# Substitutions in a minibinder against holo-[acyl-carrier-protein] synthase

## The starting design

The starting design was a helical minibinder of 65 residues, with its second and third helices lying across β-strands of bacterial holo-[acyl-carrier-protein] synthase.

Target sequence: MIRGVGLDAIELQRIERACRRQPRFIERILTPAERDYCLRAPRLMVQRVAGRWAAKEAIAKAVGRPLRWQEVEILPDERGTPCVQLYGYSAQLAGEGRWLVSITHTRTDALALALWIVEP

Starting binder: GDSIFDREPPTSASELRRWLRALAERSAEGRRDARALFALADSTDDPEIRRAIGIQARRVWRALQ

Folding the sequences together gives this model.
Amino acid sequence: MIRGVGLDAIELQRIERACRRQPRFIERILTPAERDYCLRAPRLMVQRVAGRWAAKEAIAKAVGRPLRWQEVEILPDERGTPCVQLYGYSAQLAGEGRWLVSITHTRTDALALALWIVEP
Amino acid sequence: GDSIFDREPPTSASELRRWLRALAERSAEGRRDARALFALADSTDDPEIRRAIGIQARRVWRALQ
């Protein structure tokens, strides 16, 4: 059963500016593993950060309540598919079942859709 | 219901594109939202993700009524 669906988009330029102006921005919104993933490919860093931002926002929308940035972790599996792991308070709210996330980019935006599936 | 959005959300790429085209034809606002959903549809092979895109398209369509 689908319990929730969320969609979010964020301008890449907004993320780029935030990374430049706020020294701790990436540390605030990304887990350590997500930071390693995003920073390992400098040419893709802004896209990857924006994708995680949009995905975490989409997940929160699907839940209908705010989640904590450090408690939502989105990393690719061996095929490159984004996989969601929840921790702590956020896992208490939304860890039941499974999550599917799709992340893509246009020239100007990162886009994410999140699907929350809970078996009856 | 007379709308395609009253049917089961699609899992095939071709049926999903039909839904997104219908949304895009509804209004300028529908066209903007459909562009985002087209981009997501083009980036996935997962039928469950396609179904979720359809659910979101229906939600947007209903909000425009």

On binder helix 2, Leu37 rested on target Leu7, Ser43 met target Thr104, and Leu40 sat among target Ser102, Thr104, Leu111, Ala112 and Leu113. On helix 3, Glu48 formed a salt bridge with target Arg98 and joined Ile49 against target Leu100. Binder Arg51, Ala52, Ile55 and Gln56 covered a hydrophobic patch of target Ile2, Val5, Leu7 and Leu115, while binder Arg59 hydrogen-bonded to the backbone of target Val5.

All structures and binding effects here were a model's predictions, presumably reasonable but never measured. Each design was made from, and compared with, the best one so far, called the baseline.

## Ile49→Thr

With Ile49→Thr, the design scored below the baseline. Isoleucine had packed against target Leu100 and Ser102, and the variant could not be placed reliably. The smaller, more polar threonine probably covered the leucine less well.

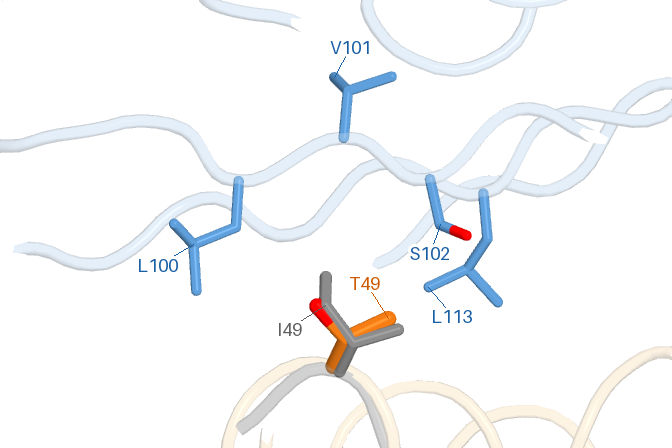
Ile49→Thr overlaid on the baseline pose, with the old side chain gray, the new one orange, and target Leu100, Val101, Ser102 and Leu113 blue. In every panel, a dashed line is a polar contact in that particular model; a bond that most other predictions lack is treated as absent in the text.

## Glu48→Asp

Glu48→Asp was predicted to impair binding severely, and left the binder's position uncertain. Aspartate kept the charge but was one methylene shorter, suggesting that reach mattered for lying across target Leu100 and pairing with target Arg98.

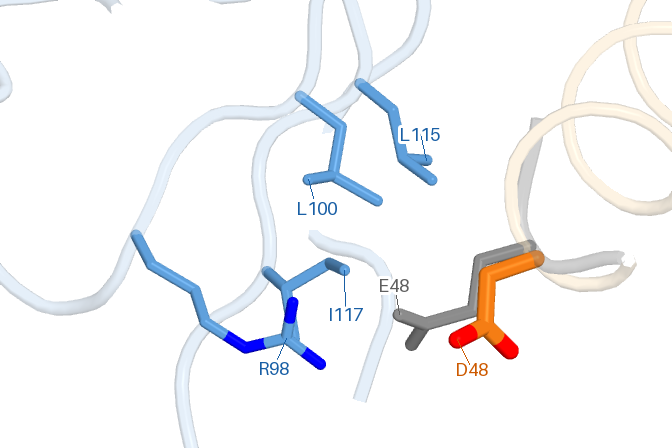
Glu48→Asp overlaid on the baseline pose, near target Arg98 and Leu100.

## Leu40→Ser and Ala52→Asp

Combining Leu40→Ser with Ala52→Asp made binding less likely, by the model. No dependable pose emerged. Serine removed nonpolar bulk from around target Leu111 and Leu113, while aspartate put a charge where alanine had met target Leu115. Either could have been responsible.

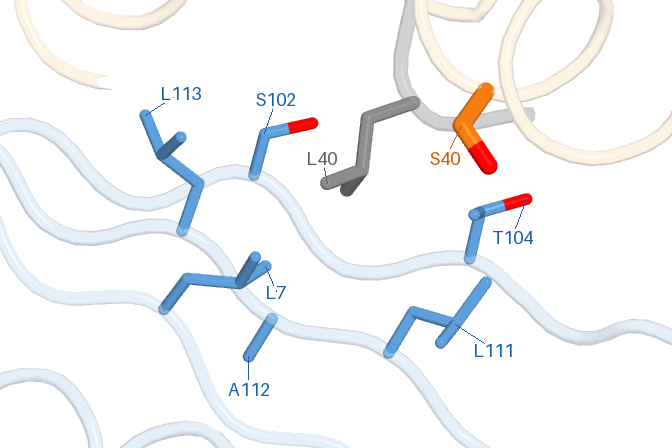
Leu40→Ser overlaid on the baseline pose, among target Ser102, Thr104, Leu111 and Leu113.

## Ile49→Lys and Gln56→Glu

The design carrying Ile49→Lys and Gln56→Glu scored below the baseline and had no clear placement. The original residues had lain against target Leu100 and Leu7, respectively. Charge may have suited these leucines poorly, though the two effects were not separated.

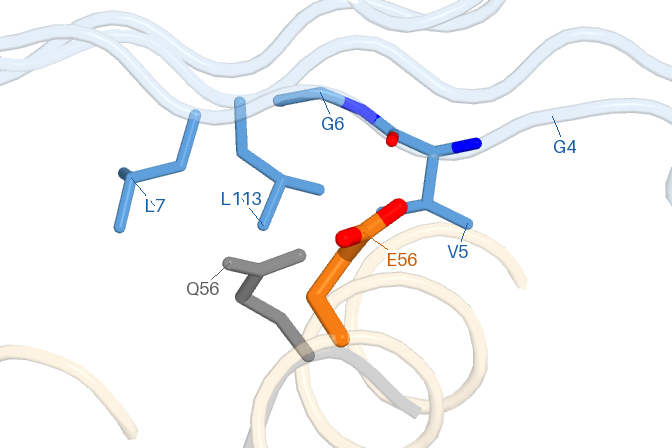
Gln56→Glu overlaid on the baseline pose, beside target Val5, Gly6 and Leu7.

## Ser43→Asp

By the model, Ser43→Asp left the design far less likely to bind. Serine had fitted against target Thr104, where a larger, charged group was perhaps hard to accommodate. The variant's own contacts were too uncertain to read.

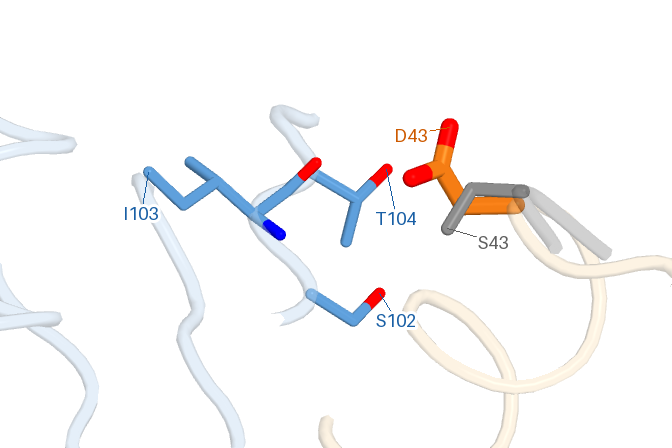
Ser43→Asp with target Ser102, Ile103 and Thr104.

## Ile55→Ala and Gln56→Ala

Together, Ile55→Ala and Gln56→Ala were predicted to impair binding. Isoleucine had covered target Ile2 and Val5, and glutamine target Leu7. The model settled on no pose, plausibly because two methyl groups buried too little of this patch.

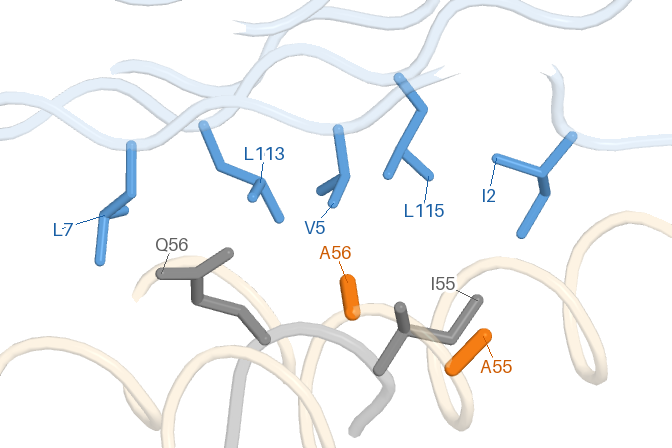
Ile55→Ala and Gln56→Ala with target Ile2, Val5 and Leu7.

## Ser12→Asp and Val60→Ser

With Ser12→Asp and Val60→Ser, the design scored far above the baseline. Neither position 12, in a loop, nor position 60, in helix 3, held a consistent target contact before or after. Elsewhere, binder Ala52 gained packing against target Leu113, and binder Gln56 against target Val5. Helix 3 may have seated better, but direct contacts did not explain the gain or single out either substitution. Both were carried forward in the new baseline.

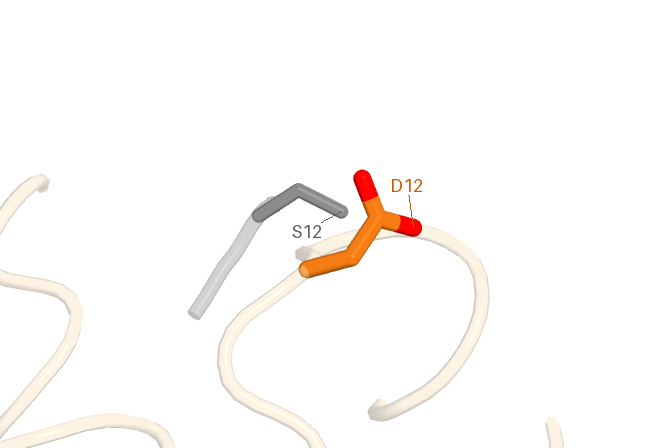
Ser12→Asp, with no target residue near enough to be drawn.

## Ala24→Gly and Glu48→Ala

Ala24→Gly with Glu48→Ala sharply impaired predicted binding. Alanine at 48 lost the salt bridge to target Arg98 and only grazed target Leu100 and Leu115. That seemed the likelier cause, since position 24 had no stable target contact in either form, although glycine could also have loosened helix 1.

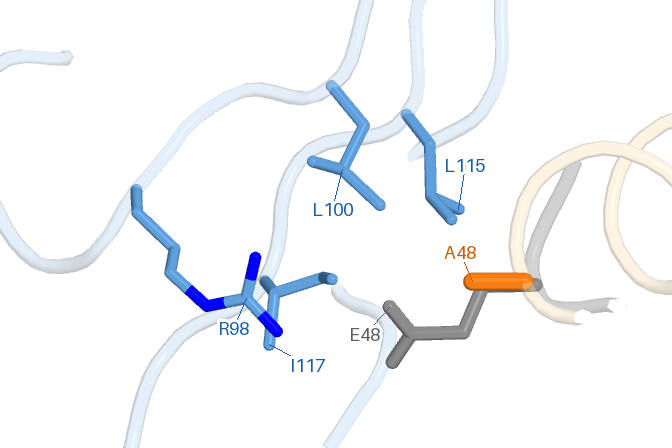
Glu48→Ala with target Arg98, Leu100 and Leu115.

## Leu40→Ser

On its own, Leu40→Ser scored far below the baseline. Serine traded leucine's broad packing for a hydrogen bond to target Ser102, and the binder shifted. Its Arg32 now met target Ala9 and Leu111, and its Asp33 met target Leu7. Meanwhile, binder Glu48 lost target Arg98 and Leu100, and binder Ile49 lost target Ser102. The leucine had apparently anchored the placement of both helices.

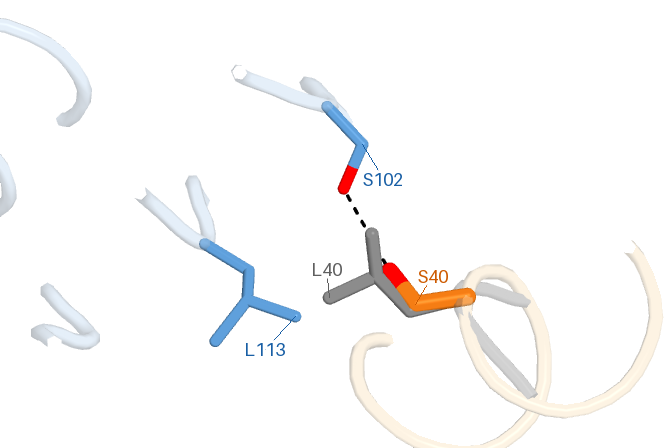
Leu40→Ser near target Ser102 and Leu113, with the baseline binder overlaid on the variant's pose.

## Arg59→Tyr

Arg59→Tyr made the design much less likely to bind, by the model, and gave no trustworthy pose. Arginine's long, flexible side chain had reached the backbone of target Val5, a hydrogen bond that a rigid phenol probably could not reproduce.

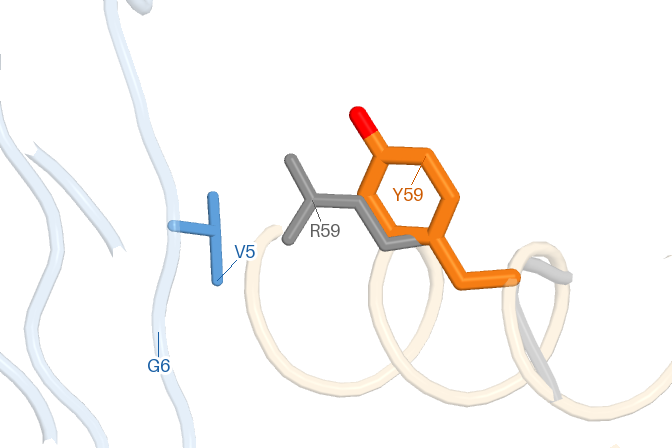
Arg59→Tyr overlaid on the baseline pose, beside target Val5 and Gly6.

## Ala52→Ser

Predicted binding was greatly impaired by Ala52→Ser. In the baseline, the alanine methyl sat against target Val5, Leu113 and Leu115. The variant's placement was unresolved, but a hydroxyl would have added both bulk and polarity at a close, nonpolar contact.

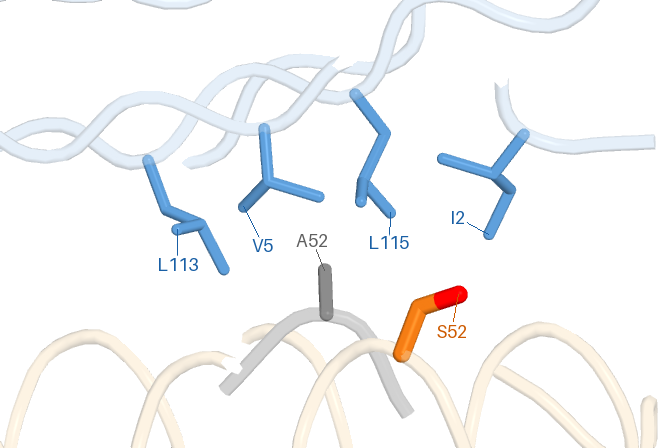
Ala52→Ser with target Ile2, Val5, Leu113 and Leu115.

## Glu48→Asp and Ile55→Thr

The pairing of Glu48→Asp and Ile55→Thr scored far below the baseline, without a well-defined complex. Shortening the partner of target Arg98 had already been costly in the starting design. Threonine may also have covered target Val5 less well, but its share was unknown.

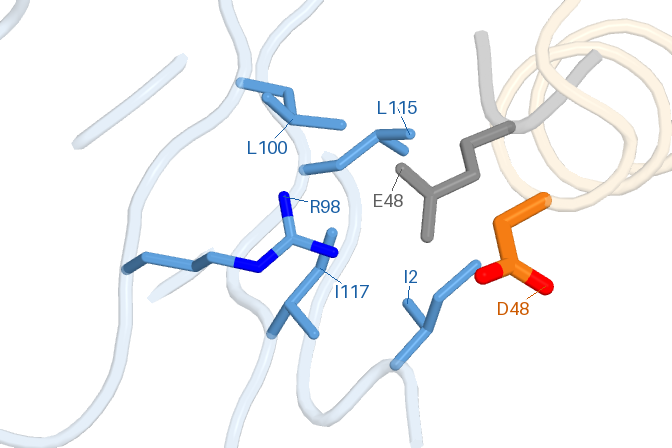
Glu48→Asp with target Arg98, Leu100, Leu115 and Ile117.

## Ala52→Arg

After Ala52→Arg, the model judged binding far less likely. It found no convincing arrangement, presumably because a long, charged side chain could not fit where a methyl had faced target Val5, Leu113 and Leu115.

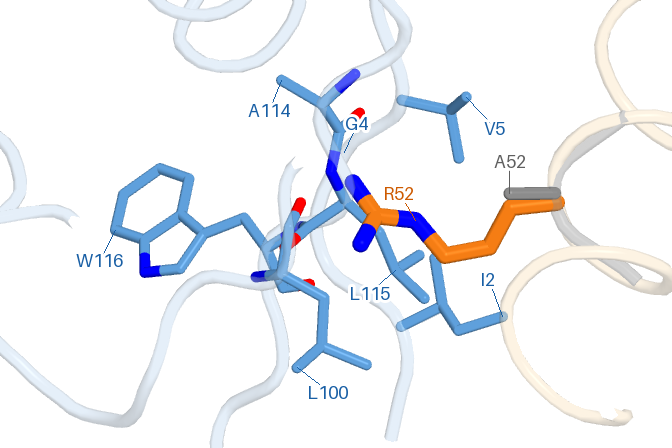
Ala52→Arg overlaid on the baseline pose, among target Ile2, Val5, Leu100 and Leu115.

## Glu48→Ser and Arg59→Val

Glu48→Ser plus Arg59→Val was predicted to impair binding heavily. The pose became uncertain, and both polar links of helix 3 were probably gone: serine had no charge to pair with target Arg98, and valine no side-chain donor for the backbone of target Val5.

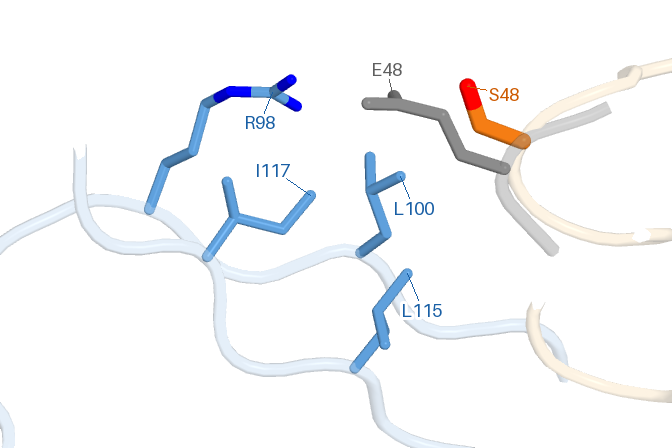
Glu48→Ser with target Arg98 and Leu100.

## Ser43→Tyr

Ser43→Tyr scored far below the baseline and could not be positioned with confidence. Tyrosine and the earlier aspartate differed chemically but were both larger than serine, which suggested limited room against target Thr104.

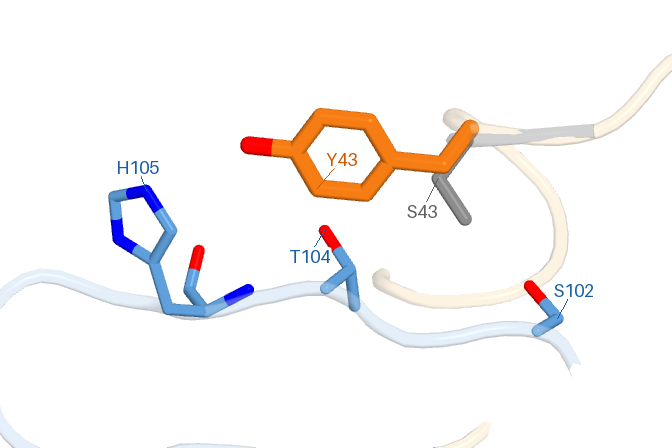
Ser43→Tyr overlaid on the baseline pose, near target Ser102, Thr104 and His105.

## Ala36→Arg and Arg59→Leu

The design with Ala36→Arg and Arg59→Leu was much less likely to bind, by the model. Alanine had only brushed target Leu111, where arginine might have crowded, and leucine's side chain could not hydrogen-bond to target Val5. With no reliable pose, the cause stayed open.

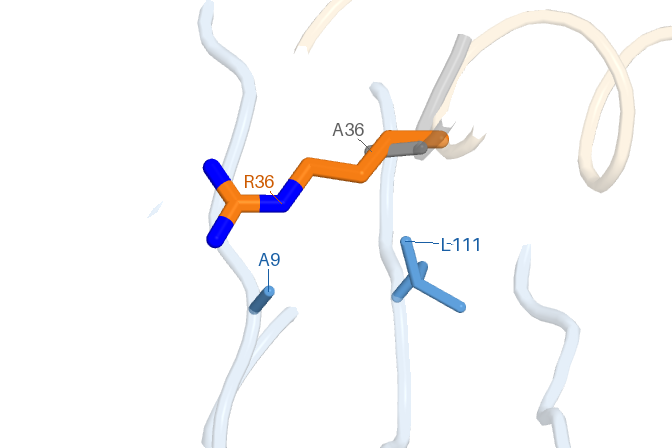
Ala36→Arg with target Ala9 and Leu111.

## Ala39→Tyr and Glu48→Phe

Introducing Ala39→Tyr and Glu48→Phe strongly impaired predicted binding. Tyrosine packed against target Thr106 and Leu111, which alanine had only skimmed, and phenylalanine lay on target Leu100 and Ile117. However, the salt bridge to target Arg98 vanished, as did the contacts of binder Ala52 with target Leu113 and binder Gln56 with target Val5. The aromatic packing seemingly could not repay those losses.

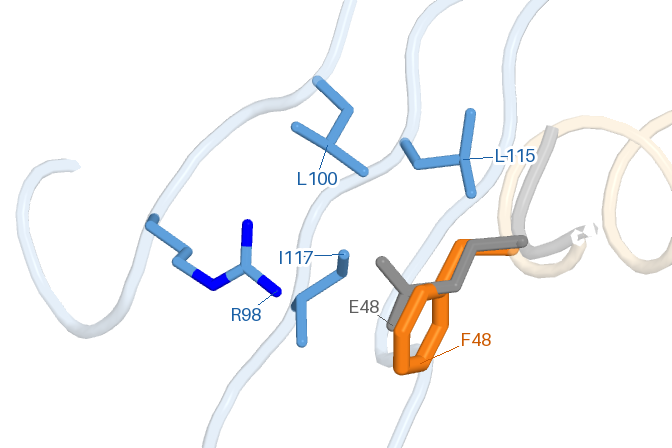
Glu48→Phe with target Arg98, Leu100 and Ile117.

## Ala52→Gly

Ala52→Gly was predicted to improve binding greatly, and was kept. Glycine made only light contact with target Val5, Leu113 and Leu115, where alanine had packed, so its own contacts did not explain the gain. Glycine usually destabilizes a helix, but removing the methyl may have let helix 3 settle more comfortably on the strands. That reading fitted the poorer results with serine, arginine and, in a pair, aspartate.

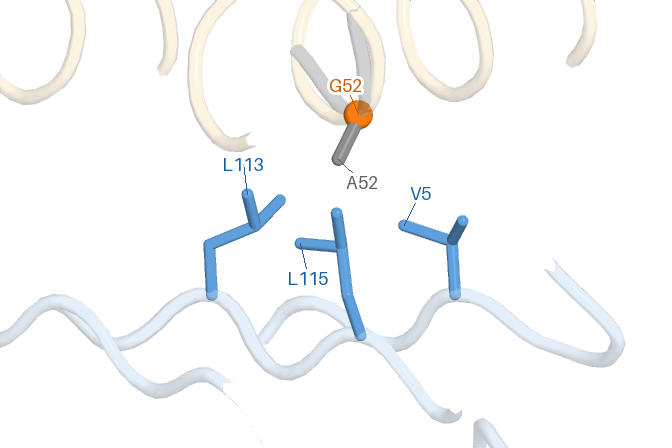
Ala52→Gly with target Val5, Leu113 and Leu115.

## Ser12→Asp, Ala52→Gly and Val60→Ser together

The best design carried these three substitutions and scored far above the start.

Final binder: GDSIFDREPPTDASELRRWLRALAERSAEGRRDARALFALADSTDDPEIRRGIGIQARRSWRALQ

Its confidently predicted interface retained most of the original contacts. Binder Gln56 now packed against both target Val5 and Leu7, and joined binder Arg59 in hydrogen-bonding to that valine's backbone.

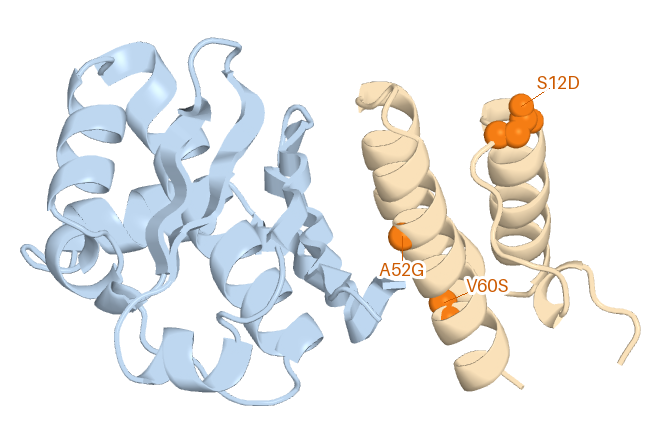
The final complex, with the target pale blue, the binder pale orange, and side chains differing from the start as orange spheres.

## What this target wants from a binder

The predictions favored hydrophobic coverage of the target's strands, flanked by polar links. Binder Leu40 appeared to be the anchor near target Leu111 and Leu113, with binder Ile49 covering target Leu100. Binder Ile55 and Gln56 also seemed worth keeping, although they were changed only in paired substitutions. The preferred polar links were a full-length glutamate at 48 for target Arg98 and an arginine at 59 for the backbone of target Val5.

Where the helices ran close to the target, the model preferred small residues: serine at 43 and glycine at 52. It also favored binder Asp12 and Ser60 as a pair, for unclear reasons. It disfavored bulk or charge at 43 and 52, polar replacements for the hydrophobic residues, and giving up either polar link, even where aromatic packing was gained.